# Side-chain replacements in a minibinder against a bacterial 4Fe-4S binding protein

A helical phenylalanine, its ring lying against the binder's first helix, was the most distinctive residue of this site on a bacterial 4Fe-4S binding protein. Around it lay a hydrophobic patch, accessible backbone and several basic side chains.

Target sequence: MYPIVAPAIKIDQQRCLVPFACKRCLQICPTAVFNVHETKMVRMEETDKYEAGTYRLRVAFRDKCSACMRCVEVCPENALTVIPASAVAS

Starting minibinder, 67 residues: PHYMLSLKPAKELFEIKAEGMREHPEDPEYKENFKIFAENTIREFRKYYGEKDAQELKDYYKKLLNQ

Here is the predicted structure of the unmutated complex.
Amino acid sequence: MYPIVAPAIKIDQQRCLVPFACKRCLQICPTAVFNVHETKMVRMEETDKYEAGTYRLRVAFRDKCSACMRCVEVCPENALTVIPASAVAS
Amino acid sequence: PHYMLSLKPAKELFEIKAEGMREHPEDPEYKENFKIFAENTIREFRKYYGEKDAQELKDYYKKLLNQ
């Protein structure tokens, strides 16, 4: 009866500037839904993972999210919003 | 082009997970988080980039577990 619906996860990219420096959601998520993607792939000279705009936080495995809210609670920049699947479906 | 996750940042993320595991040896959730992430990432690499890159990540995961 239930449709297959995953939680909605929003990342405010203006607040989450340097995910490699923070690391908190990347380390705490019990189902490991987050990774990063490289936004300056053509530059090789002194690639600095701590420079804003080089890597952006990304939701890679949204279907594994349990909506536990740990990432929201731990984020020091308040960049994350998680909407449980039950609220998305309604 | 497919901008999911290239090999270099994938290895760096594995290092971050291993760091969390080593800093919190009393909390098995950190080791489990690393295992889950590694399995998912290796599977995606095998699917989209091929066995060579997937095996390199698998070897790196095992290396980090043994540190």

Every structure and binding outcome described here was computed, and none was measured. Each candidate was made from the best design so far, the incumbent, and compared with it.

## The contact faces of the two helices

The first candidate changed Pro9 to His, Glu19 to Leu and Phe37 to Ile. On the target, the proline had rested against Tyr55, the glutamate had paired with Lys23, and the phenylalanine had covered Ala32 and Asn35. The set's predicted standing was below the incumbent's. No reliable pose emerged, so the loss could not be traced to any one contact.

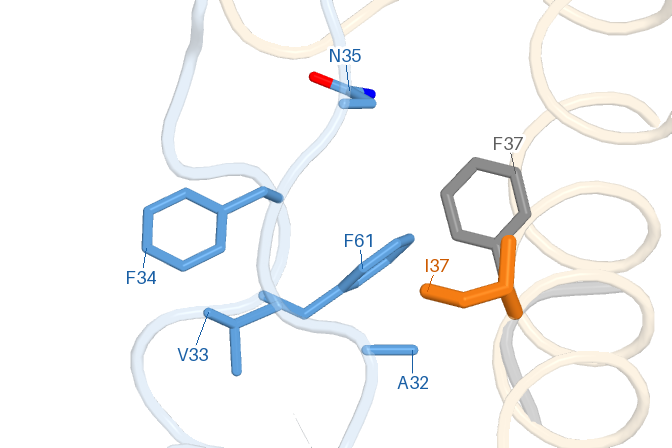
Phe37 to Ile, overlaid on the earlier pose near target Ala32, Asn35 and Phe61, with the old side chain gray, the new one orange and target residues blue. Throughout, dashed lines are the polar contacts of just the one model drawn; the description keeps to bonds found in a majority of the models.

The next replacements were Tyr3 to Glu, Ile36 to Val and Phe37 to Val. The tyrosine had no stable partner, while the other two lay against target Thr31, Ala32 and Asn35. When assessed computationally, this binder underperformed the incumbent. Its placement was uncertain, and although two neighboring hydrophobic side chains had shrunk, neither could be singled out.

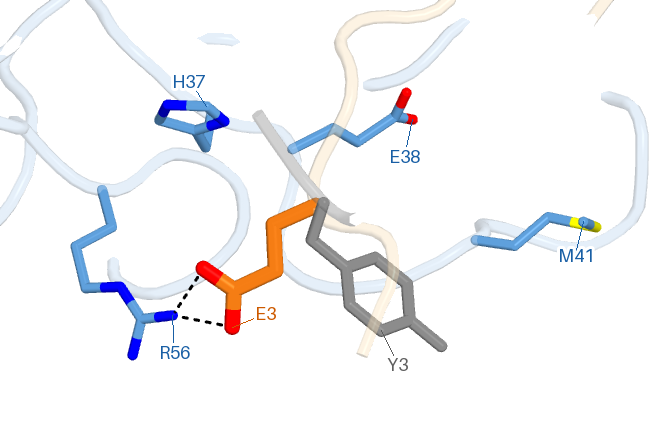
Tyr3 to Glu, near target His37, Glu38, Met41 and Arg56.

Lys8 to Ala, Gly20 to Leu and Glu29 to Leu followed. The first two positions had grazed target Thr47 and Gln27, respectively, and the glutamate had formed a salt bridge with target Arg70. Against the incumbent, this variant was predicted to be the weaker binder. It gave no dependable pose from which to infer a cause.

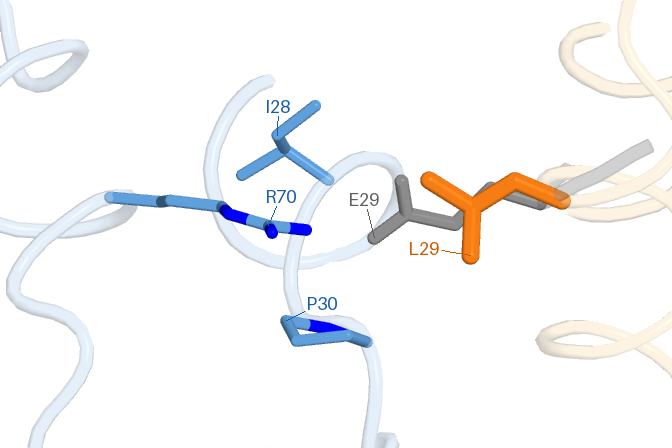
Glu29 to Leu, overlaid on the earlier pose beside target Ile28, Pro30 and Arg70.

## The target backbone from Leu26 to Phe34

Lys17 to Arg was tried alone. The lysine had lain against target Leu26 and hydrogen-bonded to its backbone. The replacement rendered the binder more potent in the prediction and was carried forward. Arginine kept both interactions and also reached the backbone of target Phe34, probably because its broad guanidinium group can donate hydrogen bonds in several directions. Elsewhere, binder Asp27 gained a salt bridge with target Arg70, although binder Leu5 and Leu13 lost some packing.

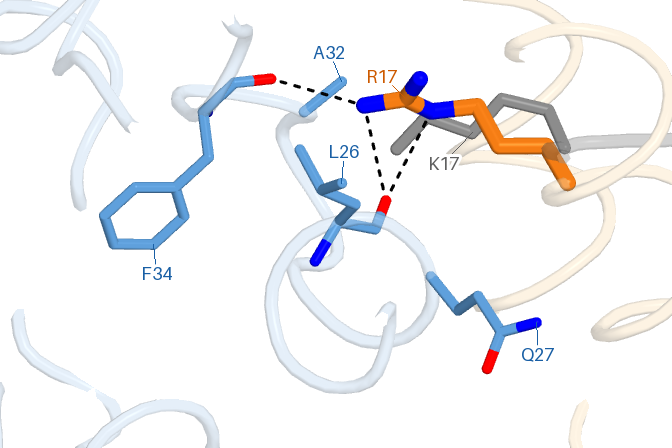
Lys17 to Arg, among target Leu26, Gln27, Ala32 and Phe34.

Another candidate combined Met4 to Ile, Glu19 to Leu and Tyr30 to Arg. On the target, the methionine had contacted His37, the glutamate Lys23, and the tyrosine Gln27 and Ile28. Compared with the incumbent, it showed essentially no change in predicted affinity and was not retained. In a shifted pose, the new arginine bonded to the backbone of target Gln27 and Ile28 but approached the like-charged Arg70. Repulsion and the lost salt bridge to target Lys23 may have offset the new bonds.

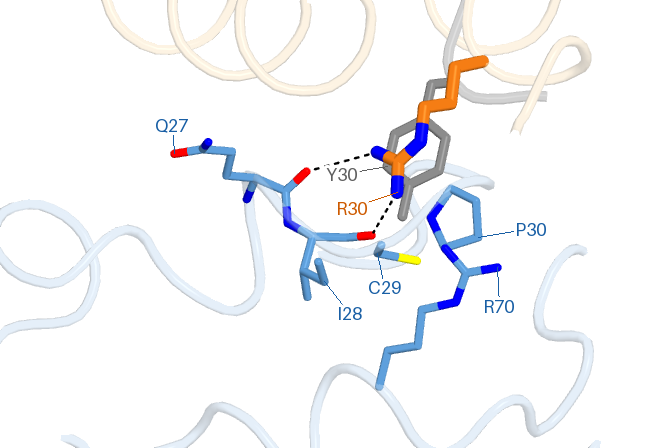
Tyr30 to Arg near target Gln27, Ile28 and Arg70, with the old binder overlaid on the new pose.

## The amino-terminal loop and first helix

Met4 to His, Leu5 to Arg and Glu12 to Ile came together. The methionine had leaned on target His37, the leucine had brushed target Asn35, Val36 and Tyr55, and the glutamate had paired with target Lys49. In computed standing, the set fell below the incumbent. Neither new loop residue held a contact, and the isoleucine met target Phe20 and Lys49 with no charge to offer. Lost charge pairing, including that of binder Asp27 with target Arg70, plausibly contributed.

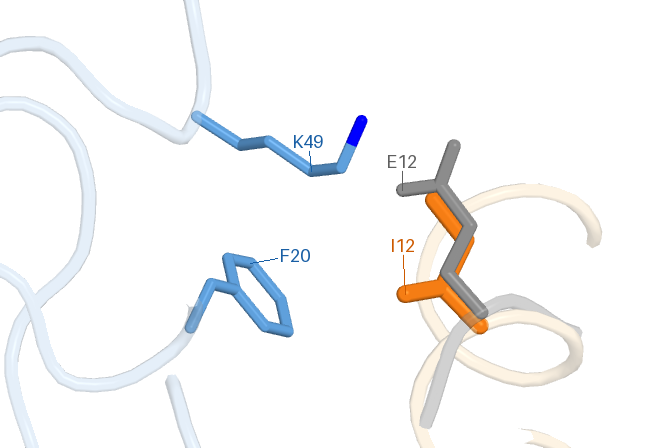
Glu12 to Ile, beside target Phe20 and Lys49.

The next candidate carried Lys8 to Ser, Pro9 to Ala and Leu13 to Met. The lysine had lacked a steady partner, the proline had touched target Tyr55, and the leucine had sat against target Phe20 and Val36. On assessment, it was predicted to outperform the incumbent, which it replaced. Serine hydrogen-bonded to target Glu46, alanine preserved the proline's contact, and methionine extended the packing to target Leu26. The flexible methionine may have fitted the patch better, and alanine suits a helix, but their contributions were not separated.

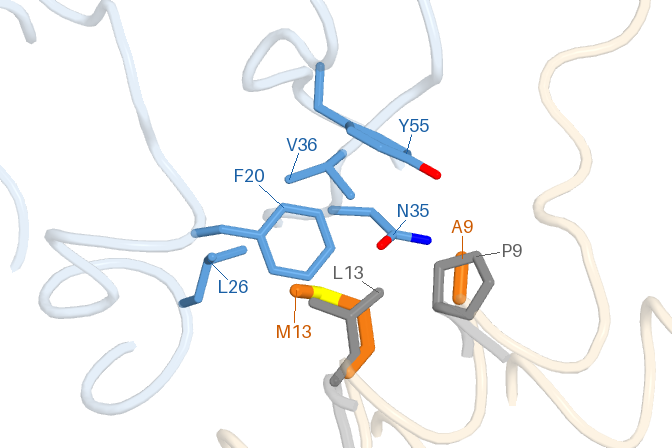
Leu13 to Met and Pro9 to Ala, with target Phe20, Leu26, Val36 and Tyr55.

Glu12 to Lys, Ile16 to Glu and Glu29 to Phe were then combined. The glutamates had formed salt bridges with target Lys49 and Arg70, respectively, and the isoleucine had nestled against target Phe20, Lys23 and Gln27. Beside the incumbent, this variant was expected to be much the weaker binder. It could not be placed reliably. Likely liabilities were a carboxylate at a hydrophobic contact and a positive charge facing a target lysine.

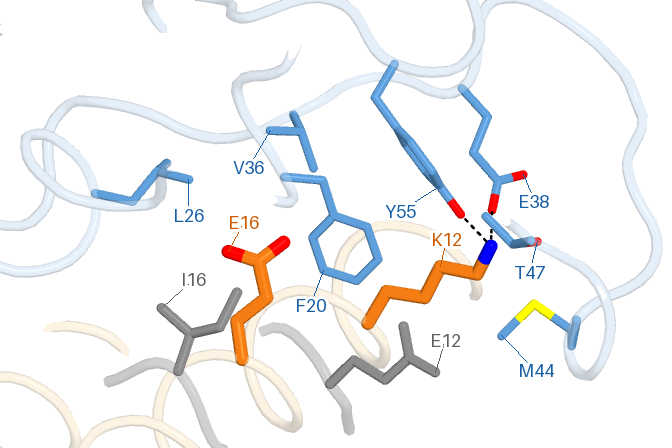
Ile16 to Glu and Glu12 to Lys, with target Phe20, Leu26, Val36 and Tyr55.

Arg17 to Tyr changed only the residue that bridged the backbone of target Leu26 and Phe34. It rendered the modelled binder far less potent than the incumbent. No trustworthy pose remained, presumably because a rigid ring with one hydroxyl could not reproduce the arginine's hydrogen bonding.

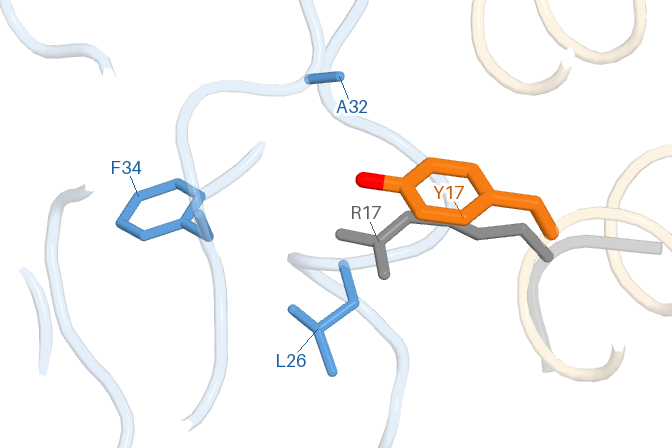
Arg17 to Tyr, near target Leu26, Ala32 and Phe34.

## The second helix and the periphery

Asp27 to Glu, Glu29 to Ala and Phe45 to His formed the next set. Both acids had paired with target Arg70, the glutamate also touching target Pro30, whereas the phenylalanine had made no lasting contact. Relative to the incumbent, the candidate showed a predicted gain in affinity and was adopted. Binder Glu27 maintained the salt bridge, suggesting that one acid sufficed there. Binder Glu12 also gained a hydrogen bond to target Tyr50 and no longer sat close to target Glu46, which may have eased repulsion.

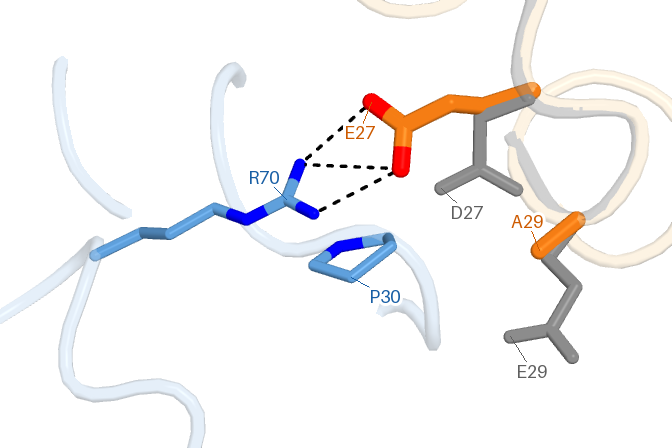
Glu29 to Ala and Asp27 to Glu near target Pro30 and Arg70, with the old binder overlaid on the new pose.

A further candidate changed Glu23 to Asp, Tyr30 to His and Phe37 to Ala. The glutamate had no stable partner, the tyrosine had engaged target Ile28, Cys29, Pro30 and Arg70, and the phenylalanine had rested on target Asn35. Its predicted standing roughly matched that of the incumbent, which stayed. Histidine kept the backbone bond to target Ile28 but not the bond to Arg70, and alanine made only glancing contacts. A large side chain at binder position 37 thus seemed dispensable here.

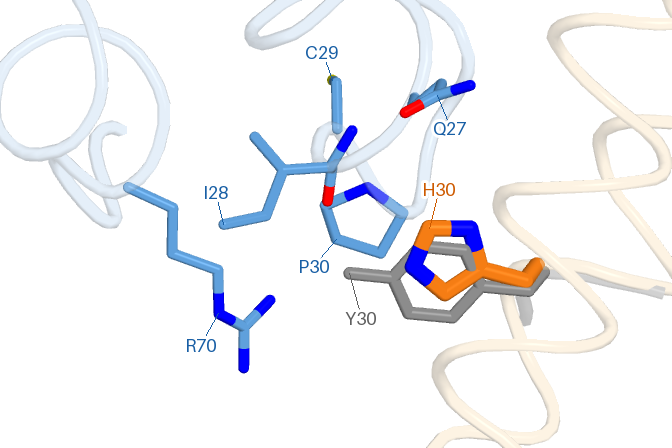
Tyr30 to His, beside target Ile28, Cys29, Pro30 and Arg70.

Pro1 to Ser, Tyr49 to Arg and Gln55 to Lys altered residues with no persistent target contact. Assessed in the same way, the binder was predicted to outperform the incumbent, and all three replacements were kept. The new residues made no steady contact either, so the contacts did not explain the gain.

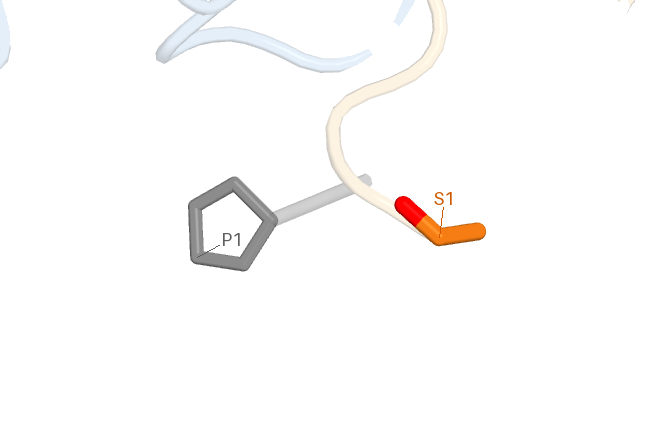
Pro1 to Ser, with the old binder overlaid on the new pose and no target residue near enough to draw.

## The central contacts and their flanks

Leu5 to Ala, Arg17 to His and Ala29 to His were tried together. On the target, the leucine had touched Val36, the arginine had bonded to the Leu26 and Phe34 backbone, and the alanine had skimmed Pro30. Versus the incumbent, the variant was predicted to be a far weaker binder. Its pose was unresolved, though the earlier tyrosine result made removal of the arginine a likely contributor.

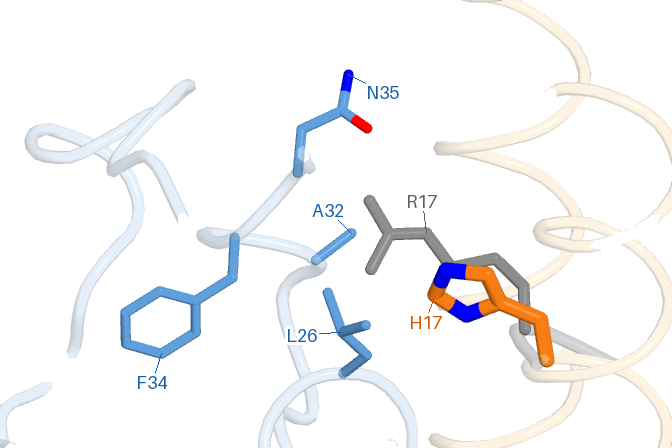
Arg17 to His, near target Leu26, Ala32, Phe34 and Asn35.

Ser8 to Trp, Ala9 to Leu and Asn33 to Trp followed. Serine had hydrogen-bonded to target Lys49, alanine had fitted against target Phe20 and Tyr55, and asparagine had bonded to target Lys64 and the Pro30 backbone. The replacements left the binder much less potent in the prediction. The larger residues still touched the target, but those hydrogen bonds vanished, as did the links from binder Glu12 to target Lys23 and Tyr50. Added bulk apparently could not compensate for the polar contacts.

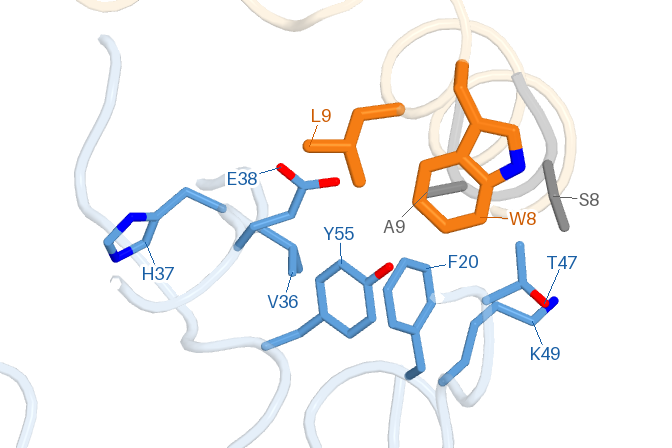
Ala9 to Leu and Ser8 to Trp, with target Phe20, Lys49 and Tyr55.

Arg17 to His was also examined alone, at the position that held the target's Leu26 and Phe34 backbone and lay against its Ala32. Compared with the incumbent, this binder showed a loss of predicted affinity. Histidine merely grazed target Ala32 and made neither backbone bond, probably for lack of reach. The loss was milder than with Leu5 to Ala and Ala29 to His included, implying that one or both had added to it.

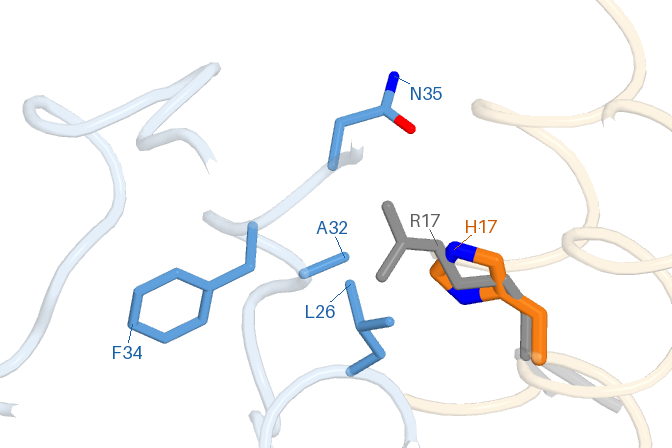
Arg17 to His as a single replacement, with target Leu26, Ala32, Phe34 and Asn35.

Arg17 to Glu, Gly20 to Gln and Tyr30 to Ile changed the same arginine, a glycine that brushed target Gln27, and the tyrosine bonded to target Arg70 and the Ile28 backbone. The set's computed standing was far below the incumbent's. The pose shifted, and although glutamine bonded to the backbone of target Gln27 and Cys29, the hydrogen bonds from binder positions 17 and 30 disappeared. Neither a carboxylate nor an aliphatic side chain can donate to a backbone carbonyl, which probably contributed.

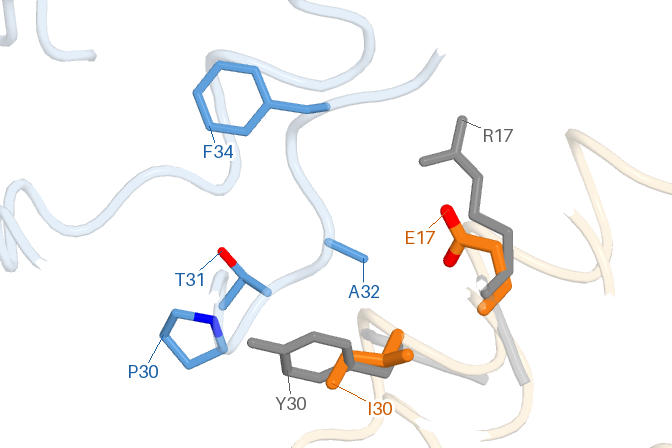
Tyr30 to Ile and Arg17 to Glu near target Pro30, Thr31, Ala32 and Phe34, with the old binder overlaid on the new pose.

## The interface as a whole

The best design was the incumbent established by Pro1 to Ser, Tyr49 to Arg and Gln55 to Lys. It inherited Ser8, Ala9, Met13, Arg17, Glu27, Ala29 and His45, and was predicted to bind far better than the starting design, through a confidently modelled interface.

Final sequence: SHYMLSLSAAKEMFEIRAEGMREHPEEPAYKENFKIFAENTIREHRKYRGEKDAKELKDYYKKLLNQ

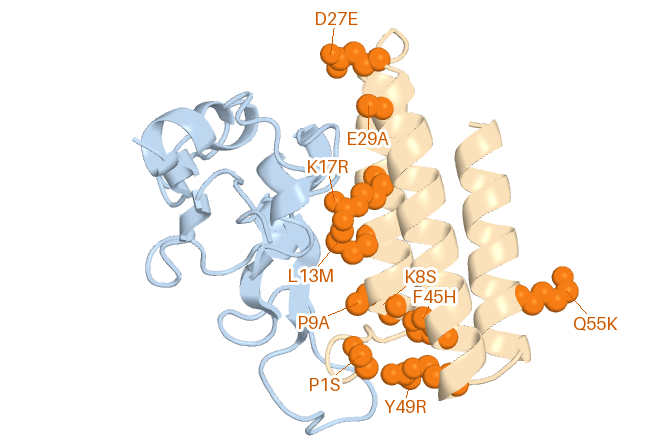
The final complex, with the target pale blue, the binder pale orange and side chains that differ from the start shown as orange spheres.

The predictions most clearly favored arginine at binder position 17, where it bonded to the backbone of target Leu26 and Phe34 and surpassed lysine, histidine and tyrosine in single replacements. The other preferences were inferred from contacts and combined replacements. The patch around target Phe20 suited a small residue at binder position 9 and hydrophobic ones at 13 and 16, while binder Leu5 covered target Val36.

Around that core, the models favored polar partners: binder Ser8 for target Lys49, binder Glu12 for target Lys23 and Tyr50, an acid at binder position 27 for target Arg70, and hydrogen-bond donors at binder positions 30 and 33 for the target's Ile28 and Pro30 backbone. They disfavored candidates that removed the central arginine, gave up the acid at position 12, placed a charge at 16, or crowded positions 8, 9 and 33 with bulky side chains.